# Nanobody substitutions against a DUF2237 domain-containing protein

Target, a DUF2237 domain-containing protein: MTDDLEDRNVYGTELEPCSTDPMTGFLRDGCCRRVEGDRGRHEICAVMTEEFLRFSRAQGNDLVTPRPEFEFPGLEPGDRWCLCVARWLEAVEADSAPPVVLEATHEAVLRDVEPDLLRDHEHEGRVDSGSGTEE

Starting nanobody, numbered sequentially: QVQLVETGGGSVQAGDSLTLSCAASERISDFAALGWYRQVPGKEREPVAALLVFIDRTNYADSVEGRFTISRDNAKNTMYLRMSSLKPEDTAVYYCAAVHPYGGDFNNLYWGQGTQVTVSS

Backbone model:
């Protein structure tokens, strides 16, 4: 069995933090970890967009309204957050998926999500072969 | 379908203690968070106490901190709210709630039906 203490991203390198402001992660440690018992699999580090937040709220996943009692601050466009795999896929199907930060997205996602799909939605990342030049 | 059932409400005098119970139809250790809320007629439901399950962290409303304690018994699939030093201002319908781990980040809650707590002077 694999070592459960080692979290890797979809590139197979060390999982990077997604966000500490807002503080995200199922364990509230800033990382989109694979956590035993996390049935939502909060493993995708996504960058919130206005479109996705509106779509997700309409689908019963209100990410905008704060719940301070649960240490959930409510999200705004530009915030990074560890999303449930199923909620991200739902948004893909509706052409409303937010971009993802692959270095901060857990490799466990690949069990259910094709790598090409993730890459098609990559937020500024490891594919910057043109030194940041827009093509 | 998750069911939550509150018990233990009733009428007491100011200064008394009361413990509310909330039995769940599924294992409470599987939720992302557990909570107690209360509602006075004509006002919005407000948080009273919360437990972030996987990091075992509790948060309380300022008005009840030091007097109320949220806890759980995983073997009984039950969460509790122990209320001490009750005040007339604590009079409300109390609801237990649970956050499903795959639902929205803490806005997809299952709710109980509520239990009345009345505190007389």
């Amino acid at each position: 069995m694999t070592d459960d203490l080692e979290d890797r991203n979809v590139y197979g390198t060390e999982l990077e933090p997604c966000s500490t402001d807002p503080m995200t992660g199922f364990l509230r440690d800033g990382c989109c970890r694979r956590v035993e018992g996390d049935r939502g699999r909060h493993e995708i580090c996504a960058v919130m967009t206005e479109e996705f937040l509106r779509f997700s709220r309409a689908q019963g996943n209100d990410l905008v309204t704060p719940r301070p009692e649960f240490e959930f601050p409510g999200l705004e466009p530009g915030d990074r957050w560890c999303l449930c795999v199923a909620r991200w896929l739902e948004a893909v199907e509706a052409d409303s998926a937010p971009p993802v930060v692959l270095e901060a997205t857990h490799e466990a996602v690949l069990r259910d999500v094709e790598p090409d799909l993730l890459r098609d939605h990559e937020h500024e990342g490891r594919v910057d072969s043109g030194s940041g030049t827009e093509e | 379908q998750v069911q939550l059932v509150e018990t233990g409400g009733g009428s007491v005098q100011a200064g008394d203690s009361l413990t509310l119970s909330c039995a769940a139809s599924e294992r409470i250790s599987d939720f992302a968070a557990l909570g107690w809320y209360r509602q006075v007629p004509g006002k919005e439901r407000e948080p009273v106490a919360a437990l972030l399950v996987f990091i075992d962290r509790t948060n309380y409303a300022d008005s009840v901190e030091g007097r109320f304690t949220i806890s759980r018994d995983n073997a009984k699939n039950t969460m509790y709210l122990r209320m001490s030093s009750l005040k007339p201002e604590d009079t409300a319908v109390y609801y237990c709630a649970a956050v499903h781990p795959y639902g929205g980040d803490f806005n997809n809650l299952y709710w109980g039906q509520g239990t009345q707590v009345t505190v007389s002077s």

All structures and binding outcomes are computational predictions, not measurements.

## D30→E and F106→L

For D30→E with F106→L, predicted binding is steady, and the starting design remains the reference (the best design so far). In CDR1, the longer E30 forms a salt bridge with target R39, which D30 only grazes. In CDR3, L106 keeps the phenylalanine's contacts with target F70 and F72 but loses R28 and R67. These changes may offset each other.

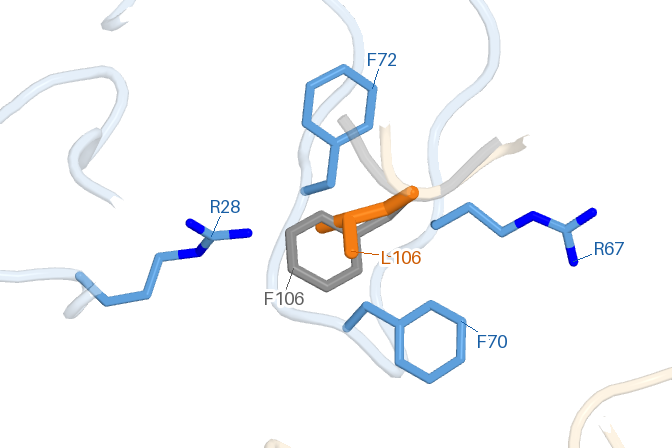
F106→L beside target R28, R67, F70 and F72, with the old side chain gray, the new one orange and target residues blue. These views use one predicted model apiece and draw its polar contacts as dashes; the text counts only contacts that most of the models share.

## A50→K and V99→L

When A50→K and V99→L are introduced, predicted binding is greatly weakened, and the mutant is discarded. In the reference, A50 (CDR2) and V99 (CDR3) both lie against target F70, and A50 also meets target E69. The mutant cannot be placed reliably, so its contacts are unknown. Larger side chains may crowd F70, even though lysine would complement the charge of E69.

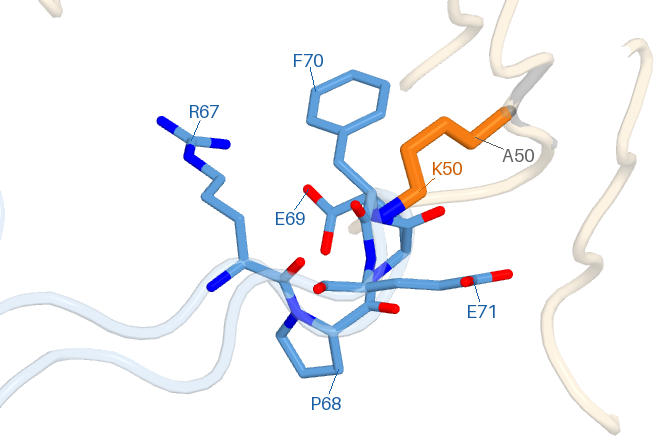
A50→K, laid onto the earlier design's pose, beside target R67, P68, E69, F70 and E71.

## A32→V and N107→L

As for A32→V with N107→L, the binder is predicted to bind worse, and neither is kept. V32 in CDR1 makes fuller contact with target F26. In CDR3, N107 hydrogen-bonds to target R67 and the backbone of target D62 and T65, whereas leucine offers only nonpolar contact. The binder's framework Y37 also loses its hydrogen bond to R67. Added packing probably cannot replace these polar links.

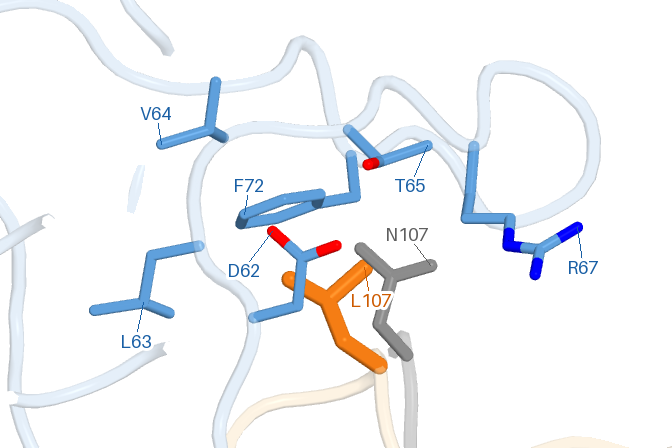
N107→L among target D62, L63, T65, R67 and F72.

## G103→S and F106→S

Per the model, binding after G103→S and F106→S moves upward, and this mutant becomes the reference. G103 in CDR3 only brushes target N61, while S103 bonds through its backbone to target H42. S106 gives up target R28 and F70, stays against R67 and F72, and adds a backbone hydrogen bond to R67. Both new bonds use the binder's main chain, suggesting a better-seated loop, though neither substitution is tested alone.

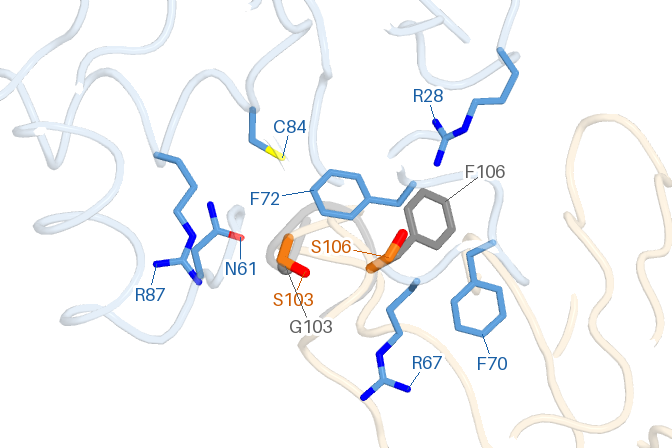
G103→S and F106→S near target R28, N61, R67, F70 and F72.

## L52→I and F54→G

Swap in L52→I and F54→G, and the binder is expected to bind about like the reference, which stands. Both sit in CDR2. I52 preserves the leucine's contacts with target F70 and E71. Glycine removes the ring that rests against target F26, V35 and G37, so that patch appears to contribute little.

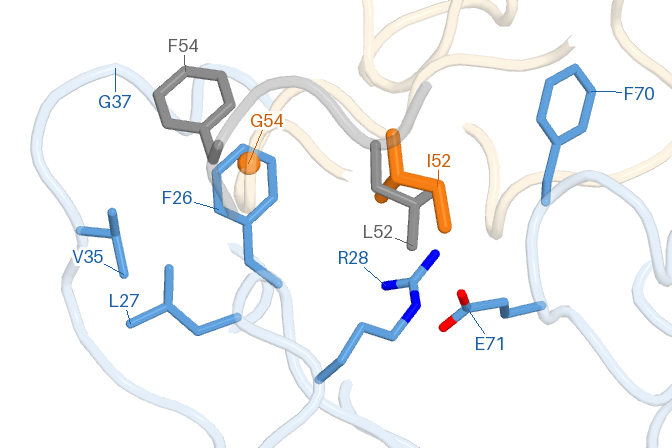
L52→I and F54→G with target F26, V35, G37, F70 and E71.

## L52→P and F54→T

The mutant with L52→P and F54→T shows a large loss in predicted affinity and is dropped. T54 retains target F26 and adds L27, but P52 has no stable contact where leucine meets target F70 and E71. Since the preceding mutant tolerates losing the F54 ring, proline is the likelier cause, perhaps by also distorting the CDR2 backbone.

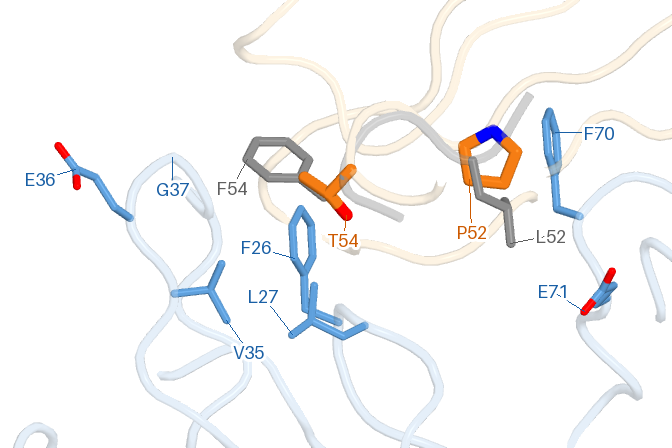
L52→P and F54→T with target F26, L27, F70 and E71.

## A33→V and N107→T

For A33→V with N107→T, predicted binding is lower, so the reference stays. V33 in CDR1 touches target F70 as alanine does, but binder A50 loses contact with that ring. T107 keeps the bond to the target D62 backbone and loses those to T65 and R67. Threonine may be too short to span the site, and valine may add crowding at F70.

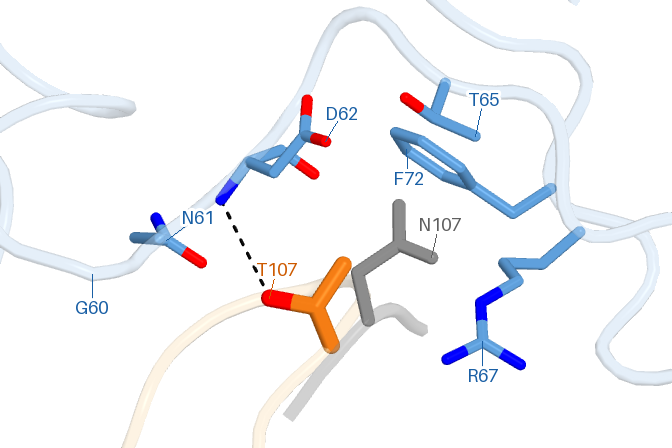
N107→T beside target D62, T65 and R67.

## A33→G and D105→S

When A33→G and D105→S enter the reference, predicted binding is essentially unchanged, and they are not adopted. G33 largely withdraws from target F70. In CDR3, D105 only skims target H42 and W81, whereas S105 bonds to the target D62 backbone and lies against L63 and F72. Either the effects cancel or both are small.

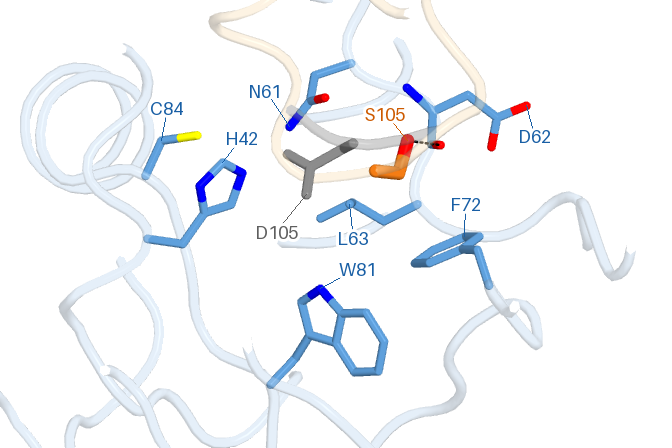
D105→S near target H42, D62, L63, F72 and W81.

## G104→A and N107→E

As for G104→A with N107→E, the binder is modelled as binding worse, and both are set aside. In CDR3, A104 loses the glycine's faint contacts with target H42 and C84. E107 makes none of the asparagine's hydrogen bonds and only grazes target G60, while binder Y37 loses its bond to target R67. Glutamate cannot donate hydrogen bonds to backbone carbonyls and may be repelled by target D62.

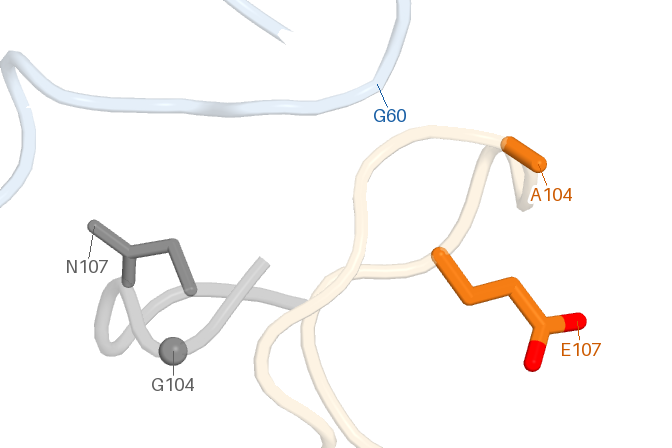
G104→A and N107→E near target G60, with the old binder laid onto the new pose.

## S103→R and D105→T

Per the model, binding after S103→R and D105→T moves downward, leaving the reference in place. R103 loses the serine's backbone bond to target H42 and finds no lasting partner. T105 trades marginal contacts with target H42 and W81 for one with G60. Binder Y37 and N107 also lose their bonds to target R67 and D62, respectively, suggesting that a bulky arginine or branched threonine displaces CDR3.

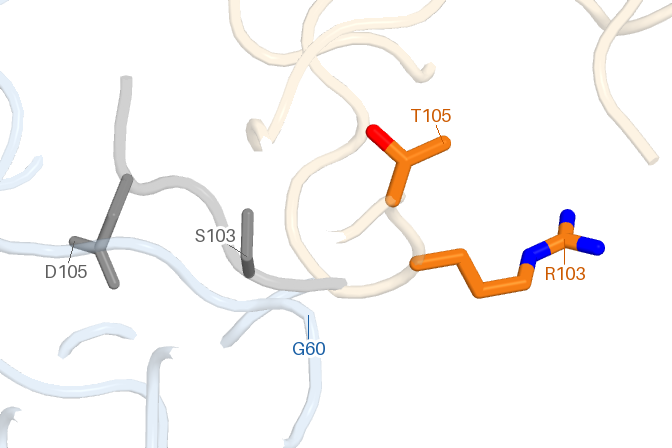
S103→R and D105→T near target G60, with the old binder laid onto the new pose.

## F54→V and S106→T

Swap in F54→V and S106→T, and the result is a weaker predicted binder, which is not retained. Of the phenylalanine's target partners, V54 keeps only F26, and neighboring binder I55 loses target R28. T106 lacks the serine's backbone bond to target R67 and is only loosely near R67 and F72. Because glycine is tolerated at 54, branching at 106 is the more plausible cause.

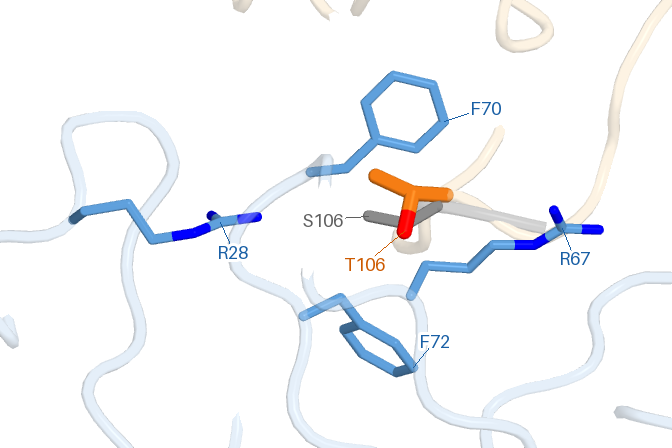
S106→T beside target R28, R67, F70 and F72.

## L52→W and G104→K

The mutant with L52→W and G104→K shows a large loss in computed affinity and is rejected. No dependable binding arrangement emerges, so there are no new contacts to explain it. Tryptophan may be too large for the leucine's place against target F70 and E71, and lysine too long for the glycine's place near target H42 and C84.

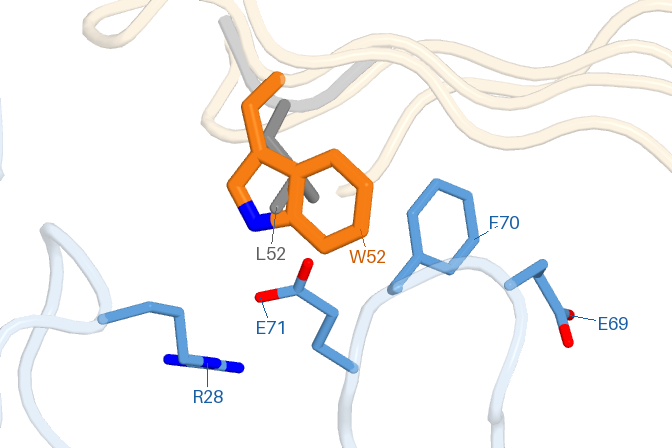
L52→W beside target R28, E69, F70 and E71.

## G104→S and S106→Y

For G104→S with S106→Y, predicted binding is higher, and this mutant becomes the reference. Where glycine makes only glancing contact, S104 engages a target strand: its backbone bonds to W81, it lies against L83, and it bonds to the C84 backbone. Y106 gives up the serine's bond to target R67 but sets its ring against R28, F70 and F72. A small polar residue at the strand and a ring among aromatics plausibly both help.

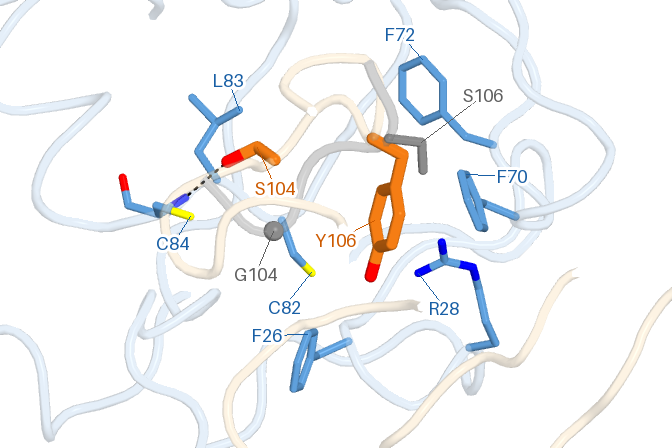
G104→S and S106→Y with target R28, F70, F72, L83 and C84.

## L34→R, L52→W, S104→T and D105→N

When L34→R, L52→W, S104→T and D105→N are introduced, predicted binding is sharply weakened, and none is kept. R34 in CDR1 stays marginal to target F70, and W52 still meets F70 and E71. T104 loses the bond to the target C84 backbone but adds bonds to N61, while N105 keeps the aspartate's bond to the target D62 backbone. Elsewhere, binder Y37 loses target R67 and F70, and binder Y106 loses F72. These contacts do not single out a cause, although both W52 mutants fare much worse.

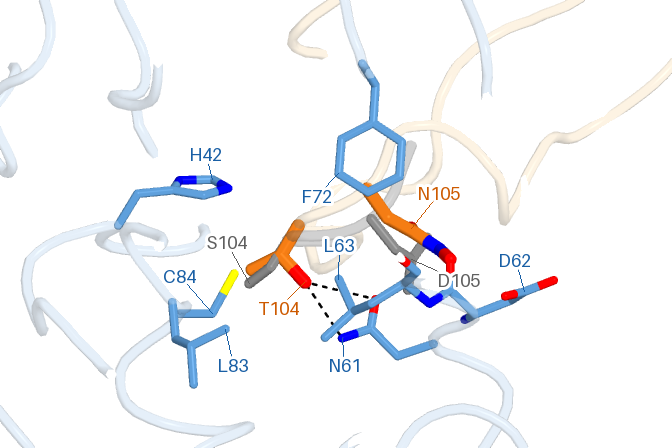
S104→T and D105→N among target H42, N61, D62, L63, L83 and C84.

## A32→K, A33→G, L52→I and F54→G

As for A32→K, A33→G, L52→I and F54→G, the binder is predicted to bind better, and all four pass into the reference. K32 exchanges the alanine's contact with target F26 for a hydrogen bond to target H42. G33 and G54 largely give up their contacts, while I52 holds target F70 and E71. Binder D30 now lies against target R39, and binder Y106 bonds to target R28. The other three substitutions appear earlier in neutral mutants, which points to K32 without isolating it.

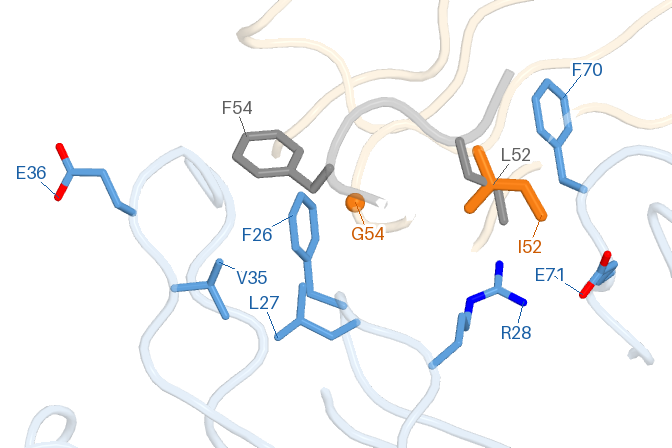
L52→I and F54→G with target F26, L27, V35, F70 and E71.

## A50→P and N108→P

Per the model, binding after A50→P and N108→P moves far downward, and the reference is retained. P50 keeps the alanine's contacts with target E69 and F70, and position 108 in CDR3 remains peripheral, near target G60. Although binder S104 and D105 gain hydrogen bonds, binder Y37 loses its bond to target R67 and N107 no longer rests against it. The direct contacts explain little, and either proline may strain the backbone.

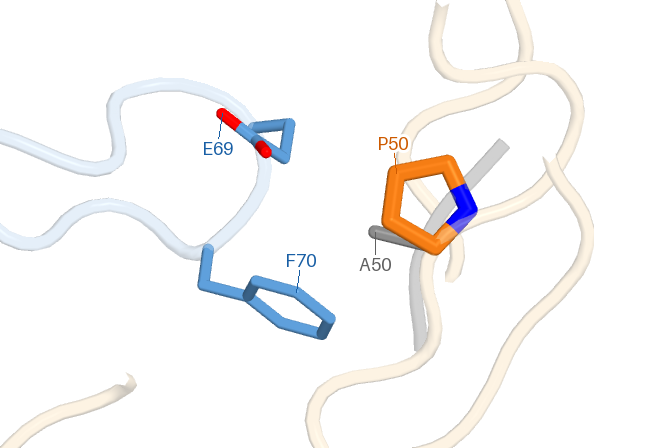
A50→P beside target E69 and F70.

## Y102→W and N107→T

Swap in Y102→W and N107→T, and the binder is expected to be much weaker, so both are discarded. In CDR3, W102 keeps the backbone bond to target R87 but loses the tyrosine's hydrogen bond to target R39 and its contacts with R39 and G40. T107 again loses the bonds to target T65 and R67, and binder Y37 loses its own to R67. Weakening two polar anchors together may explain the size of the drop.

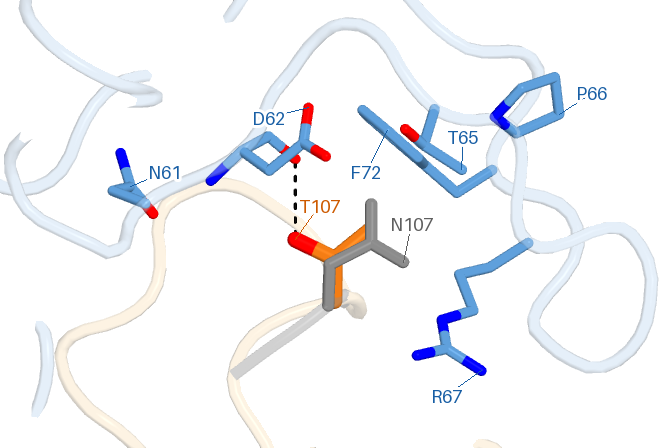
N107→T beside target D62, T65 and R67.

## The final design and the target's preferences

The best design carries A32→K, A33→G, L52→I, F54→G, G103→S, G104→S and F106→Y. It is predicted to bind far better than the start, with a confidently modelled interface.

Final sequence: QVQLVETGGGSVQAGDSLTLSCAASERISDFKGLGWYRQVPGKEREPVAALIVGIDRTNYADSVEGRFTISRDNAKNTMYLRMSSLKPEDTAVYYCAAVHPYSSDYNNLYWGQGTQVTVSS

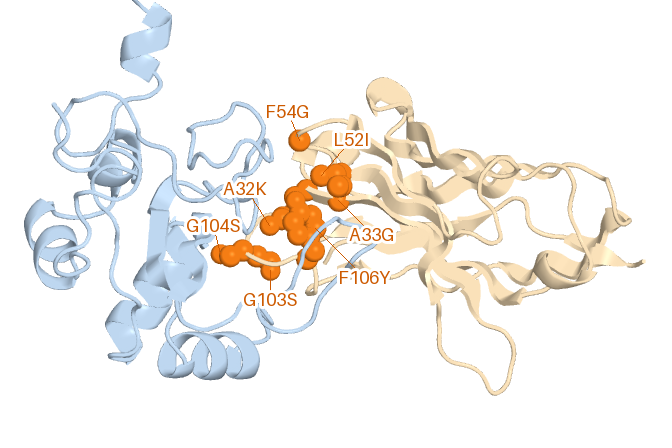
The whole final complex, with the target pale blue, the binder pale orange and the side chains that differ from the start as orange spheres.

The predictions favor a close fit around the target's R67–F72 loop. Binder A50, V99 and leucine or isoleucine at 52 provide compact nonpolar contact with F70, while binder Y37, R57 and N59 supply polar partners for R67, E69 and E71. Asparagine is preferred at binder 107, where its amide links target D62, T65 and R67, and every mutant replacing it has lower predicted binding.

Elsewhere in CDR3, the predictions favor serines at 103 and 104, bonded to target H42 and the W81–C84 strand, and tyrosines at 102 and 106, facing target R39 and R28, F70 and F72, respectively. Position 106 also accepts serine or leucine in other combinations. Binder K32 toward target H42 appears useful, whereas side chains at 33 and 54 seem dispensable.

The predictions disfavor mutants with added bulk near target F70, long basic residues at binder 103 or 104, tryptophan at 102, threonine at 106, or proline at 50, 52 or 108, although each is tested only alongside other substitutions. They also argue against disturbing the hydrogen bond between binder Y37 and target R67, since every mutant seen to lose it is predicted to bind worse.